Binding a protein surface that mixes greasy and charged side chains is a problem of fit: nonpolar groups must be covered closely, without crowding them and without burying a charge that has no partner. The site considered here, on pyridoxamine 5-phosphate oxidase, presents leucine and aromatic rings among lysine and aspartate side chains. The binder is a nanobody, which can use both its framework and its three variable loops, CDR1 to CDR3.

The target sequence, which may be one domain of the enzyme, is: MTKKDPIRPTDDEARALARRLLTEARHGALATLRDGQPHVTRVALAIDGADLLTLVSDLAPHTAAIRNHPQVSILLGEPGRGDPLAHPRMTVMATAEFADKQSLKDTYLKGHPKAALYVDFADFHIVRLKVTAAELNGGFGKAYRLTKEELNI

The starting nanobody is: QVQLVESGGGLVQAGGSLTLSCVASGRKPSFDIMGWFRQAPGKEREFVAAIAIRSGETNYADSVKGRFTISRDDAKNTVYLQMNSLKPEETAVYYCAALRFDPRFDYPDLEAYWGQGTQVTVSS

Modelled complex:
């Protein structure tokens, strides 16, 4: 690199860490645009291929925000012990799509069995977060930008 | 501290009926959703039925629709599962489960409360 580019080329280590953050995530911080303002809330997550699923209620503010502006992002990664900024995390860019609940229900419930108590109530919807890109912070100055294709592998 | 205590299990002949009860007790024992799961030996715990307390909306696993009925007596903080036309494959430990919705947390990461279970044995 002939200039100071903080983004490293994607390598096997970056791809493995990104996939692990995606597949092991059970919750994350969902960022939406609510009435023109950034809004962030914790949501439960399940993996389906390279995409994330979440279960939303019509009563939650992020549900209306997603309907009005489906471009969202999700922060993954546990803060861990010690300095939270030393732990790997990843911002996932996605487009939200309300999905057929019956076709995705079993996949969601595998990660969240207790949701069986409420998943079928009428105000709950499964939303597919169709991943378009990710920005991985591996810690210790290791920053990467991953395409959708690189996350699938 | 809240407890969920199941009762009403036992031995019954195929085709018979049982009513299970789940009593919520302790400090502030109100919930927004209550329901039943069951676990047969060697199998994963599976959903049976749920009731949304405020609306009265109910949902059932496909395998029990038309035979099982969930209901609640709000005055007694009790949920009932009426089980009719029981089949031997419904032999299992039946667990009461409950969720408290808390608007401060902007769901869906809900706290779940579980009972200790009651055995139902359906003989052929």
């Amino acid at each position: 690199m002939t200039k100071k580019d903080p983004i490293r080329p994607t390598d096997d280590e970056a791809r493995a860490l990104a996939r692990r953050l995606l597949t092991e995530a059970r919750h994350g911080a969902l960022a939406t645009l609510r009435d023109g303002q950034p809004h962030v809330t914790r949501v439960a997550l399940a993996i389906d291929g390279a995409d994330l699923l979440t279960l939303v209620s019509d009563l939650a503010p992020h549900t209306a925000a997603i309907r009005n502006h489906p471009q969202v992002s999700i922060l993954l990664g546990e803060p861990g012990r010690g300095d939270p900024l030393a732990h790997p995390r990843m911002t996932v860019m996605a487009t939200a799509e309300f999905a057929d609940k019956q076709s995705l229900k079993d996949t969601y419930l595998k990660g969240h069995p207790k949701a069986a108590l409420y998943v079928d109530f009428a105000d709950f919807h499964i939303v597919r977060l169709k991943v378009t890109a990710a920005e991985l912070n591996g810690g210790f100055g290791k920053a990467y930008r991953l395409t959708k294709e690189e996350l699938n592998i | 501290q809240v407890q969920l205590v199941e009762s009403g299990g036992g031995l019954v002949q195929a085709g018979g009926s049982l009513t299970l009860s789940c009593v919520a007790s302790g400090r502030k024992p109100s919930f927004d959703i209550m329901g039943w799961f069951r676990q047969a030996p060697g199998k994963e715990r599976e959903f049976v039925a749920a009731i949304a307390i405020r609306s009265g909306e109910t949902n059932y696993a496909d395998s029990v629709k038309g035979r099982f009925t969930i209901s609640r007596d709000d005055a007694k903080n009790t949920v009932y599962l009426q089980m009719n036309s029981l089949k031997p494959e419904e032999t299992a430990v039946y667990y009461c489960a409950a969720l408290r919705f808390d608007p401060r947390f902007d769901y869906p990461d809900l706290e779940a409360y579980w009972g200790q279970g009651t055995q139902v044995t359906v003989s052929s």

Residues are numbered sequentially along each chain, not by an antibody scheme. All structures and effects described here come from computation, and none has been measured.

At the outset, binder I33 in CDR1 lies against target L117 and Y118, on a helix, and F121, in the loop that follows. The binder's framework residues F37 and F47 cover target A116 and L117, while CDR3 reaches target K114. This design serves as the current lead until a variant improves on it.

Variant 1 carries A50F+L99D+A112S, and the predicted effect is strongly negative. Binder A50 in CDR2 had rested on target L117, while in CDR3, L99 had covered target L117 and Y118 and A112 had met target K114. No reliable binding pose emerges for the variant. A phenyl ring may not fit where a methyl group sat, but the three mutations cannot be separated here.

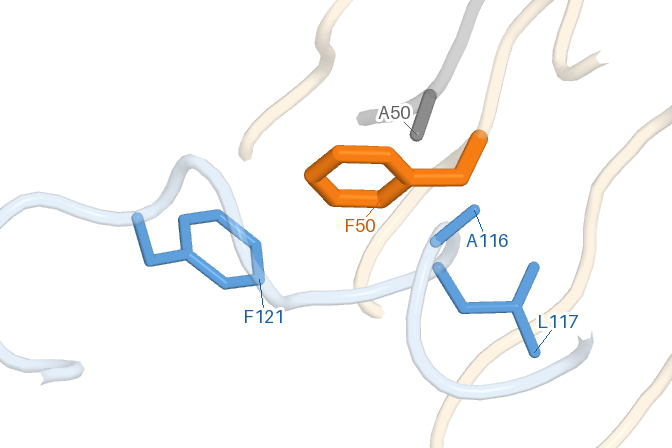
A50F near target A116, L117 and F121, with the old side chain gray, the new one orange and target residues blue. Only one of the repeated predictions is pictured each time, with dashes for its possible hydrogen bonds; the description keeps to bonds found in a majority of the models.

For variant 2, M34P+I51L, the predicted effect is neutral. Binder position 34 in CDR1 only grazes target L117, and position 51 in CDR2 only grazes target F121, before and after mutation. Elsewhere, binder I33 gains target F124 and binder L99 loses target L117. Neither mutated side chain appears to contribute much directly.

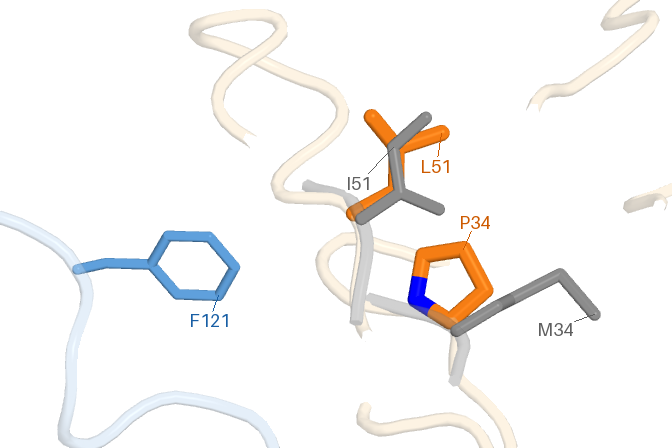
M34P+I51L, with target F121.

Variant 3, L99D+L110S, leaves the prediction essentially unchanged. Binder D99 still lies against target Y118 and trades the contact with target L117 for a salt bridge to target K114. Binder position 110, also in CDR3, loses its backbone hydrogen bond to that lysine, so gains and losses may cancel. Aspartate at 99 can be tolerated, which makes it an unlikely sole cause of the result in variant 1.

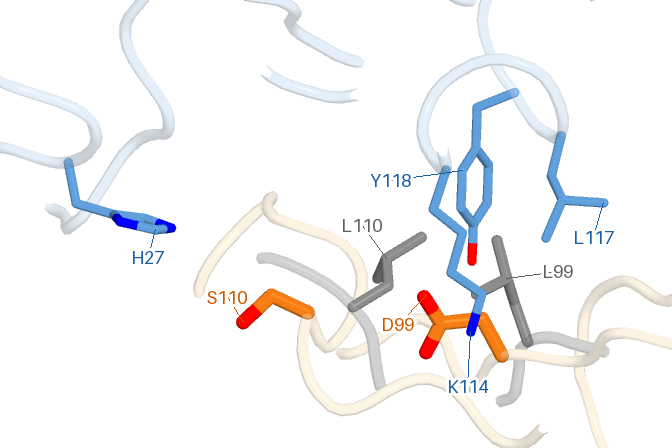
L99D+L110S among target H27, K114, L117 and Y118.

In variant 4, I33W+M34I+A97I has a large negative predicted effect. Binder W33 meets the same target residues as the isoleucine did, and I97 in CDR3 still meets target L117. Binder I34 makes no lasting contact, and binder E57 loses its hydrogen bond to the backbone of target A122. These small differences hardly explain the outcome, although two enlarged side chains might crowd target L117.

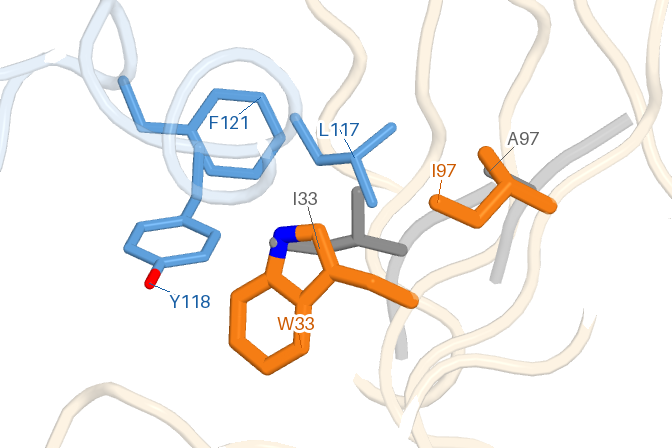
I33W and A97I beside target L117, Y118 and F121.

Variant 5 introduces A52Y+F105G, with a positive predicted effect, and becomes the current lead. Binder A52 in CDR2 reached only target F121. The tyrosine keeps that contact, extends to target D123 and hydrogen-bonds to it, a good match for a spot where a ring adjoins a carboxylate. In CDR3, F105 had no stable partner, and G105 merely brushes target A60, P61 and H62. Binder I33 also gains target F124, while the bond from binder E57 to target A122 and the contact of binder L99 with target L117 lapse. Tyrosine is the likelier source of the gain, though it is not tested alone.

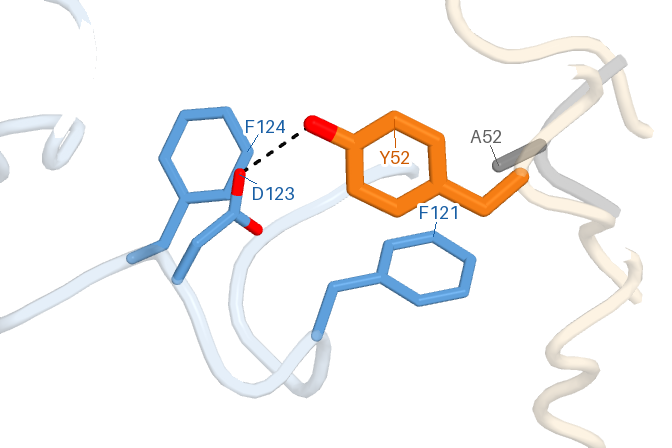
A52Y with target F121, D123 and F124.

The mutations of variant 6 are I33L+I51L+G105P, and their predicted effect is sharply negative. Binder L33 holds target Y118 and F121 but loses L117 and F124. Binder L51 remains marginal, and P105 just touches target T41. Thinner packing at 33 or a stiffer CDR3 could contribute, but neither is isolated.

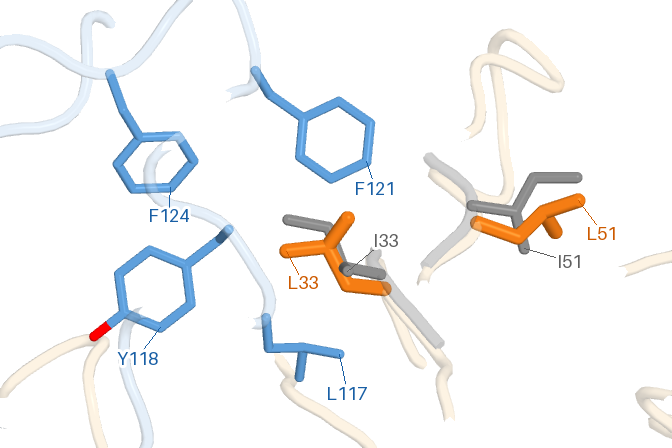
I33L and I51L near target L117, Y118, F121 and F124.

G35M+F101N, variant 7, also has a strongly negative predicted effect. In the current lead, binder F101 in CDR3 lies against target S57 and L59, which the smaller, polar asparagine scarcely reaches. Methionine at 35 in CDR1 adds no real packing on target L117. Although CDR2 gains contacts, binder I33 leaves target L117, and binder F37 and F47 leave target A116. Removing the ring plausibly costs useful nonpolar contact.

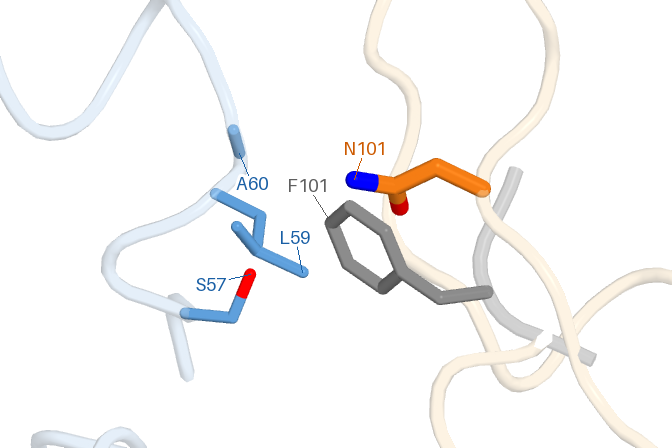
F101N beside target S57, L59 and A60.

With Y52W+D106A, variant 8 shows no appreciable predicted effect. Binder W52 gives up the hydrogen bond to target D123 but spreads across target F121, D123 and F124, so broader packing may compensate. Binder D106 in CDR3 had only skimmed target T41 and R42, and the alanine has no steady partner.

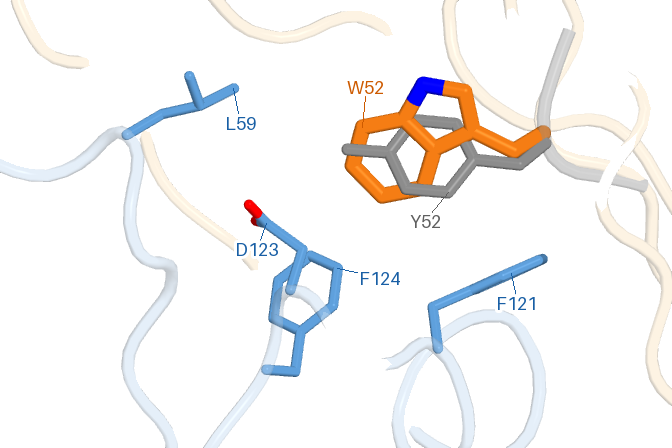
Y52W with target L59, F121, D123 and F124.

Variant 9 combines G35A+D106F, and the predicted effect is clearly negative. Binder A35 makes no persistent contact, and F106 only brushes target S57 and H62. The pose moves: binder R54 gains a salt bridge to target D123, but binder I33 loses target F124, and both framework phenylalanines lose target A116. The new contacts apparently do not repay the displacement.

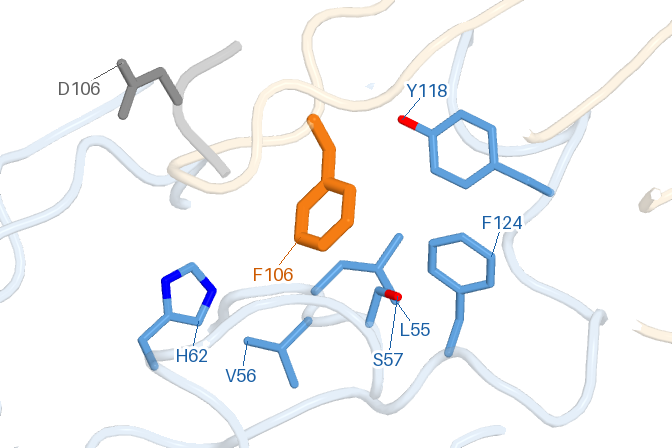
D106F near target S57, H62 and Y118, with the old binder overlaid on the new pose.

For I51R+Y52F+N59D, variant 10, the predicted effect is negative and large. Binder R51 finds no partner. Without the hydroxyl, binder F52 keeps target F121 but loses D123 altogether. Binder N59 in CDR2 had lain against target D120 and F121, and aspartate there puts a negative charge next to that of D120. Repulsion and the lost hydrogen bond are both reasonable explanations.

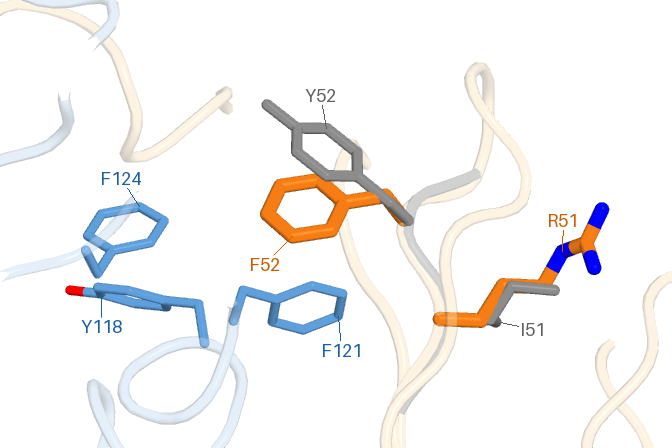
Y52F and I51R near target Y118, F121 and F124, with the old binder overlaid on the new pose.

Variant 11 contains A50F+F101L+D109W and has a strongly negative predicted effect. In the current lead, binder A50 fits against target L117 and F121, binder F101 covers target S57 and L59, and binder D109 in CDR3 hydrogen-bonds to target H112 and Y118. The variant yields no dependable pose. A50F is shared with variant 1, which strengthens the suspicion that this position lacks room for a ring.

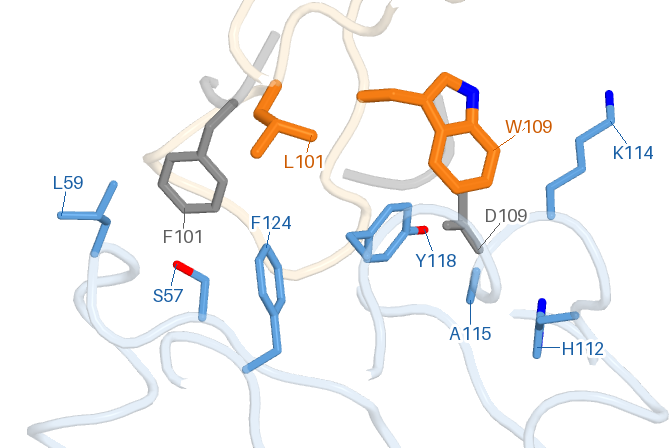
F101L and D109W among target S57, L59, H112 and Y118.

In variant 12, Y107P+P108H+A112F, the predicted effect is positive, making this the current lead. All three mutations lie in CDR3. Binder P107 gives up the tyrosine's contacts with target H27 and A44 and only grazes target L59. Binder positions 108 and 112 had no stable partners in the previous lead; now H108 rests on target H62, and F112 on target K114 and L117. A phenyl ring suits both leucine and the hydrocarbon stem of lysine, though the credit belongs to the set.

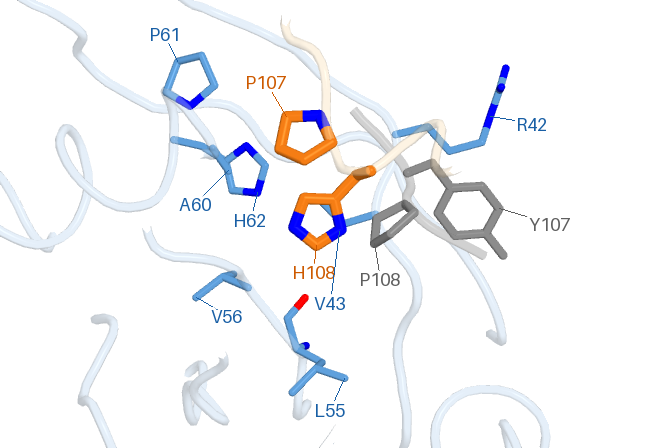
P108H and Y107P near target R42, L55 and H62, with the old binder overlaid on the new pose.

Variant 13 alters CDR2 with A50L+I51M+Y52H, and the predicted effect is severely negative. Binder L50 keeps target L117 but loses F121, M51 stays peripheral, and H52 touches target F121 and D123 without the hydrogen bond. The pose shifts, giving binder E57 and N59 bonds to the target backbone while pulling binder I33 off target L117 and binder F37 off target K114 and A116. Again, bulk at 50 may be to blame.

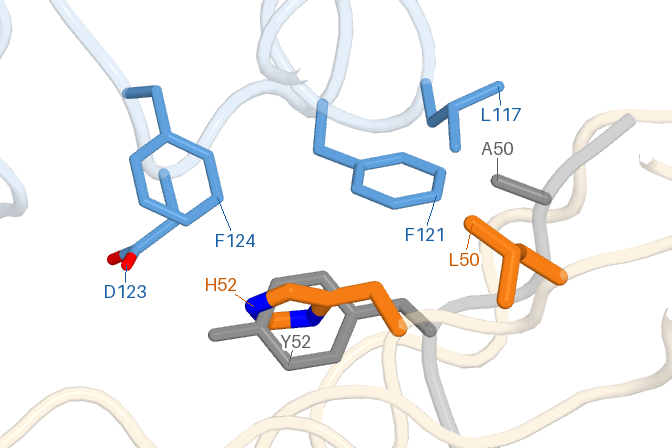
Y52H and A50L beside target L117, F121, D123 and F124.

The predicted effect of G35F+L110N+F112M, variant 14, is negligible. Binder F35 now packs against target L117, while N110 largely loses the leucine's hold on target Y118, and M112 keeps target L117 but not K114. Binder I33 and F37 lose helix contacts as CDR2 gains others. Covering target L117 from a new direction may offset the losses, so size alone at 35 cannot explain variants 7 and 9.

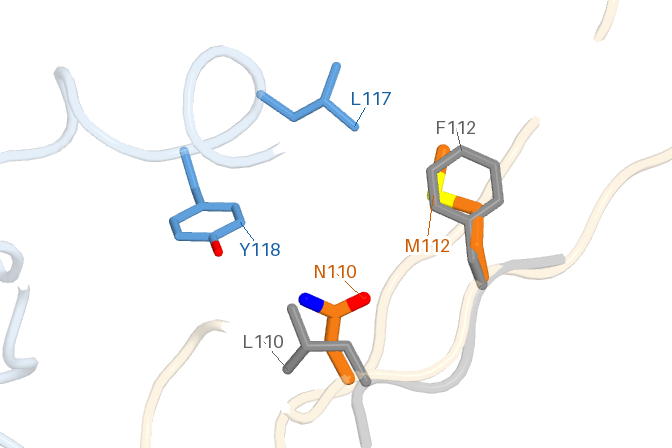
F112M and L110N near target L117 and Y118, with the old binder overlaid on the new pose.

Variant 15, L99V+R104P, is likewise neutral in its predicted effect. Binder position 99 exchanges target Y118 for L117, and position 104 in CDR3 goes from no lasting contact to a glancing one with target L59. Binder F101 moves from target L59 to Y118, and the backbone of binder G105 bonds to target S57. The loop seems to rearrange without net benefit.

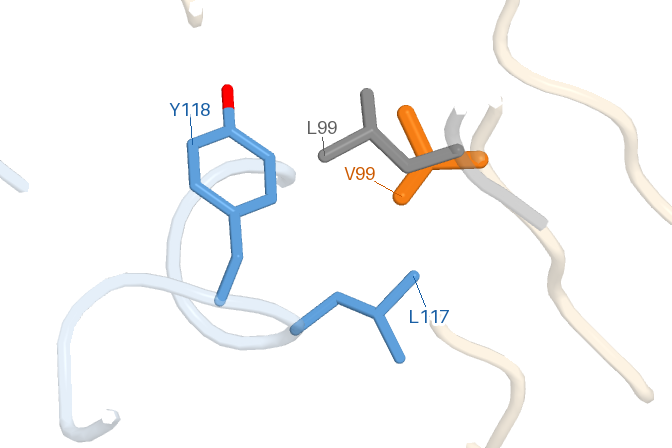
L99V with target L117 and Y118.

G105T+P107G, variant 16, makes little predicted difference. Binder position 105 has no steady partner as either residue, and 107 loses only its faint contact with target L59, while binder H108 gains target T41. Neither G105 nor P107 appears essential to the current lead.

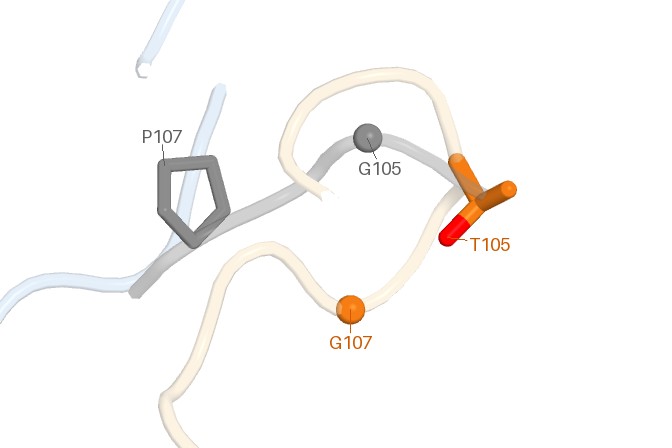
P107G and G105T, with the old binder overlaid on the new pose and no target residue close enough to draw.

Variant 17 carries I33L+P107V+D109E, for a neutral predicted effect. Binder L33 again loses target L117 and F124, but in a shifted pose binder V107 reaches target Y118 and F124, perhaps compensating. Binder position 109, unengaged in the current lead, only skims target H112 and K114 as glutamate. Leucine at 33 is therefore not always harmful.

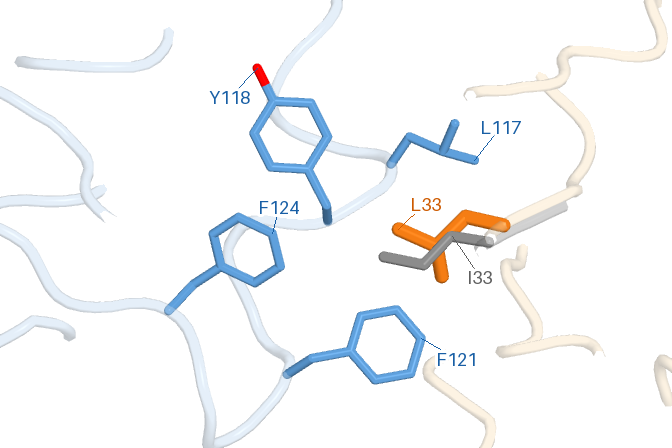
I33L beside target L117, Y118, F121 and F124.

The best design is variant 12, which carries A52Y+F105G+Y107P+P108H+A112F. It is predicted to be far better than the starting nanobody, and its interface is modelled with confidence.

Its sequence is: QVQLVESGGGLVQAGGSLTLSCVASGRKPSFDIMGWFRQAPGKEREFVAAIYIRSGETNYADSVKGRFTISRDDAKNTVYLQMNSLKPEETAVYYCAALRFDPRGDPHDLEFYWGQGTQVTVSS

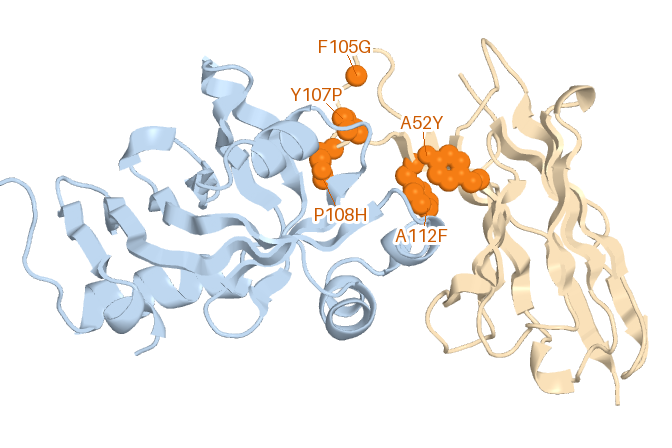
The final complex, with the target pale blue, the binder pale orange and side chains that differ from the start as orange spheres.

The predictions favor close nonpolar coverage of target L117, Y118, F121 and F124. Binder I33 spans all four, supported by F37 and F47 on the target helix and by small alanines at 50 and 97. At binder 52 they favor a large aromatic residue that reaches both target F121 and D123, with tyrosine adding a hydrogen bond and tryptophan tolerated. Binder 59 is best left uncharged beside target D120. In CDR3, the favored arrangement has phenylalanine at 101 against target L59 and F124, histidine at 108 against target H62, and phenylalanine at 112 against target K114 and L117, where methionine is also tolerated. Binder positions 99, 105, 107 and 110 accept some variety.

Because the mutations come in groups, the cautions are inferences. The predictions argue against bulk at binder 50, joint enlargement of 33 and 97, a negative charge at 59, and removal of the ring at 101 or of the contact between 52 and target D123.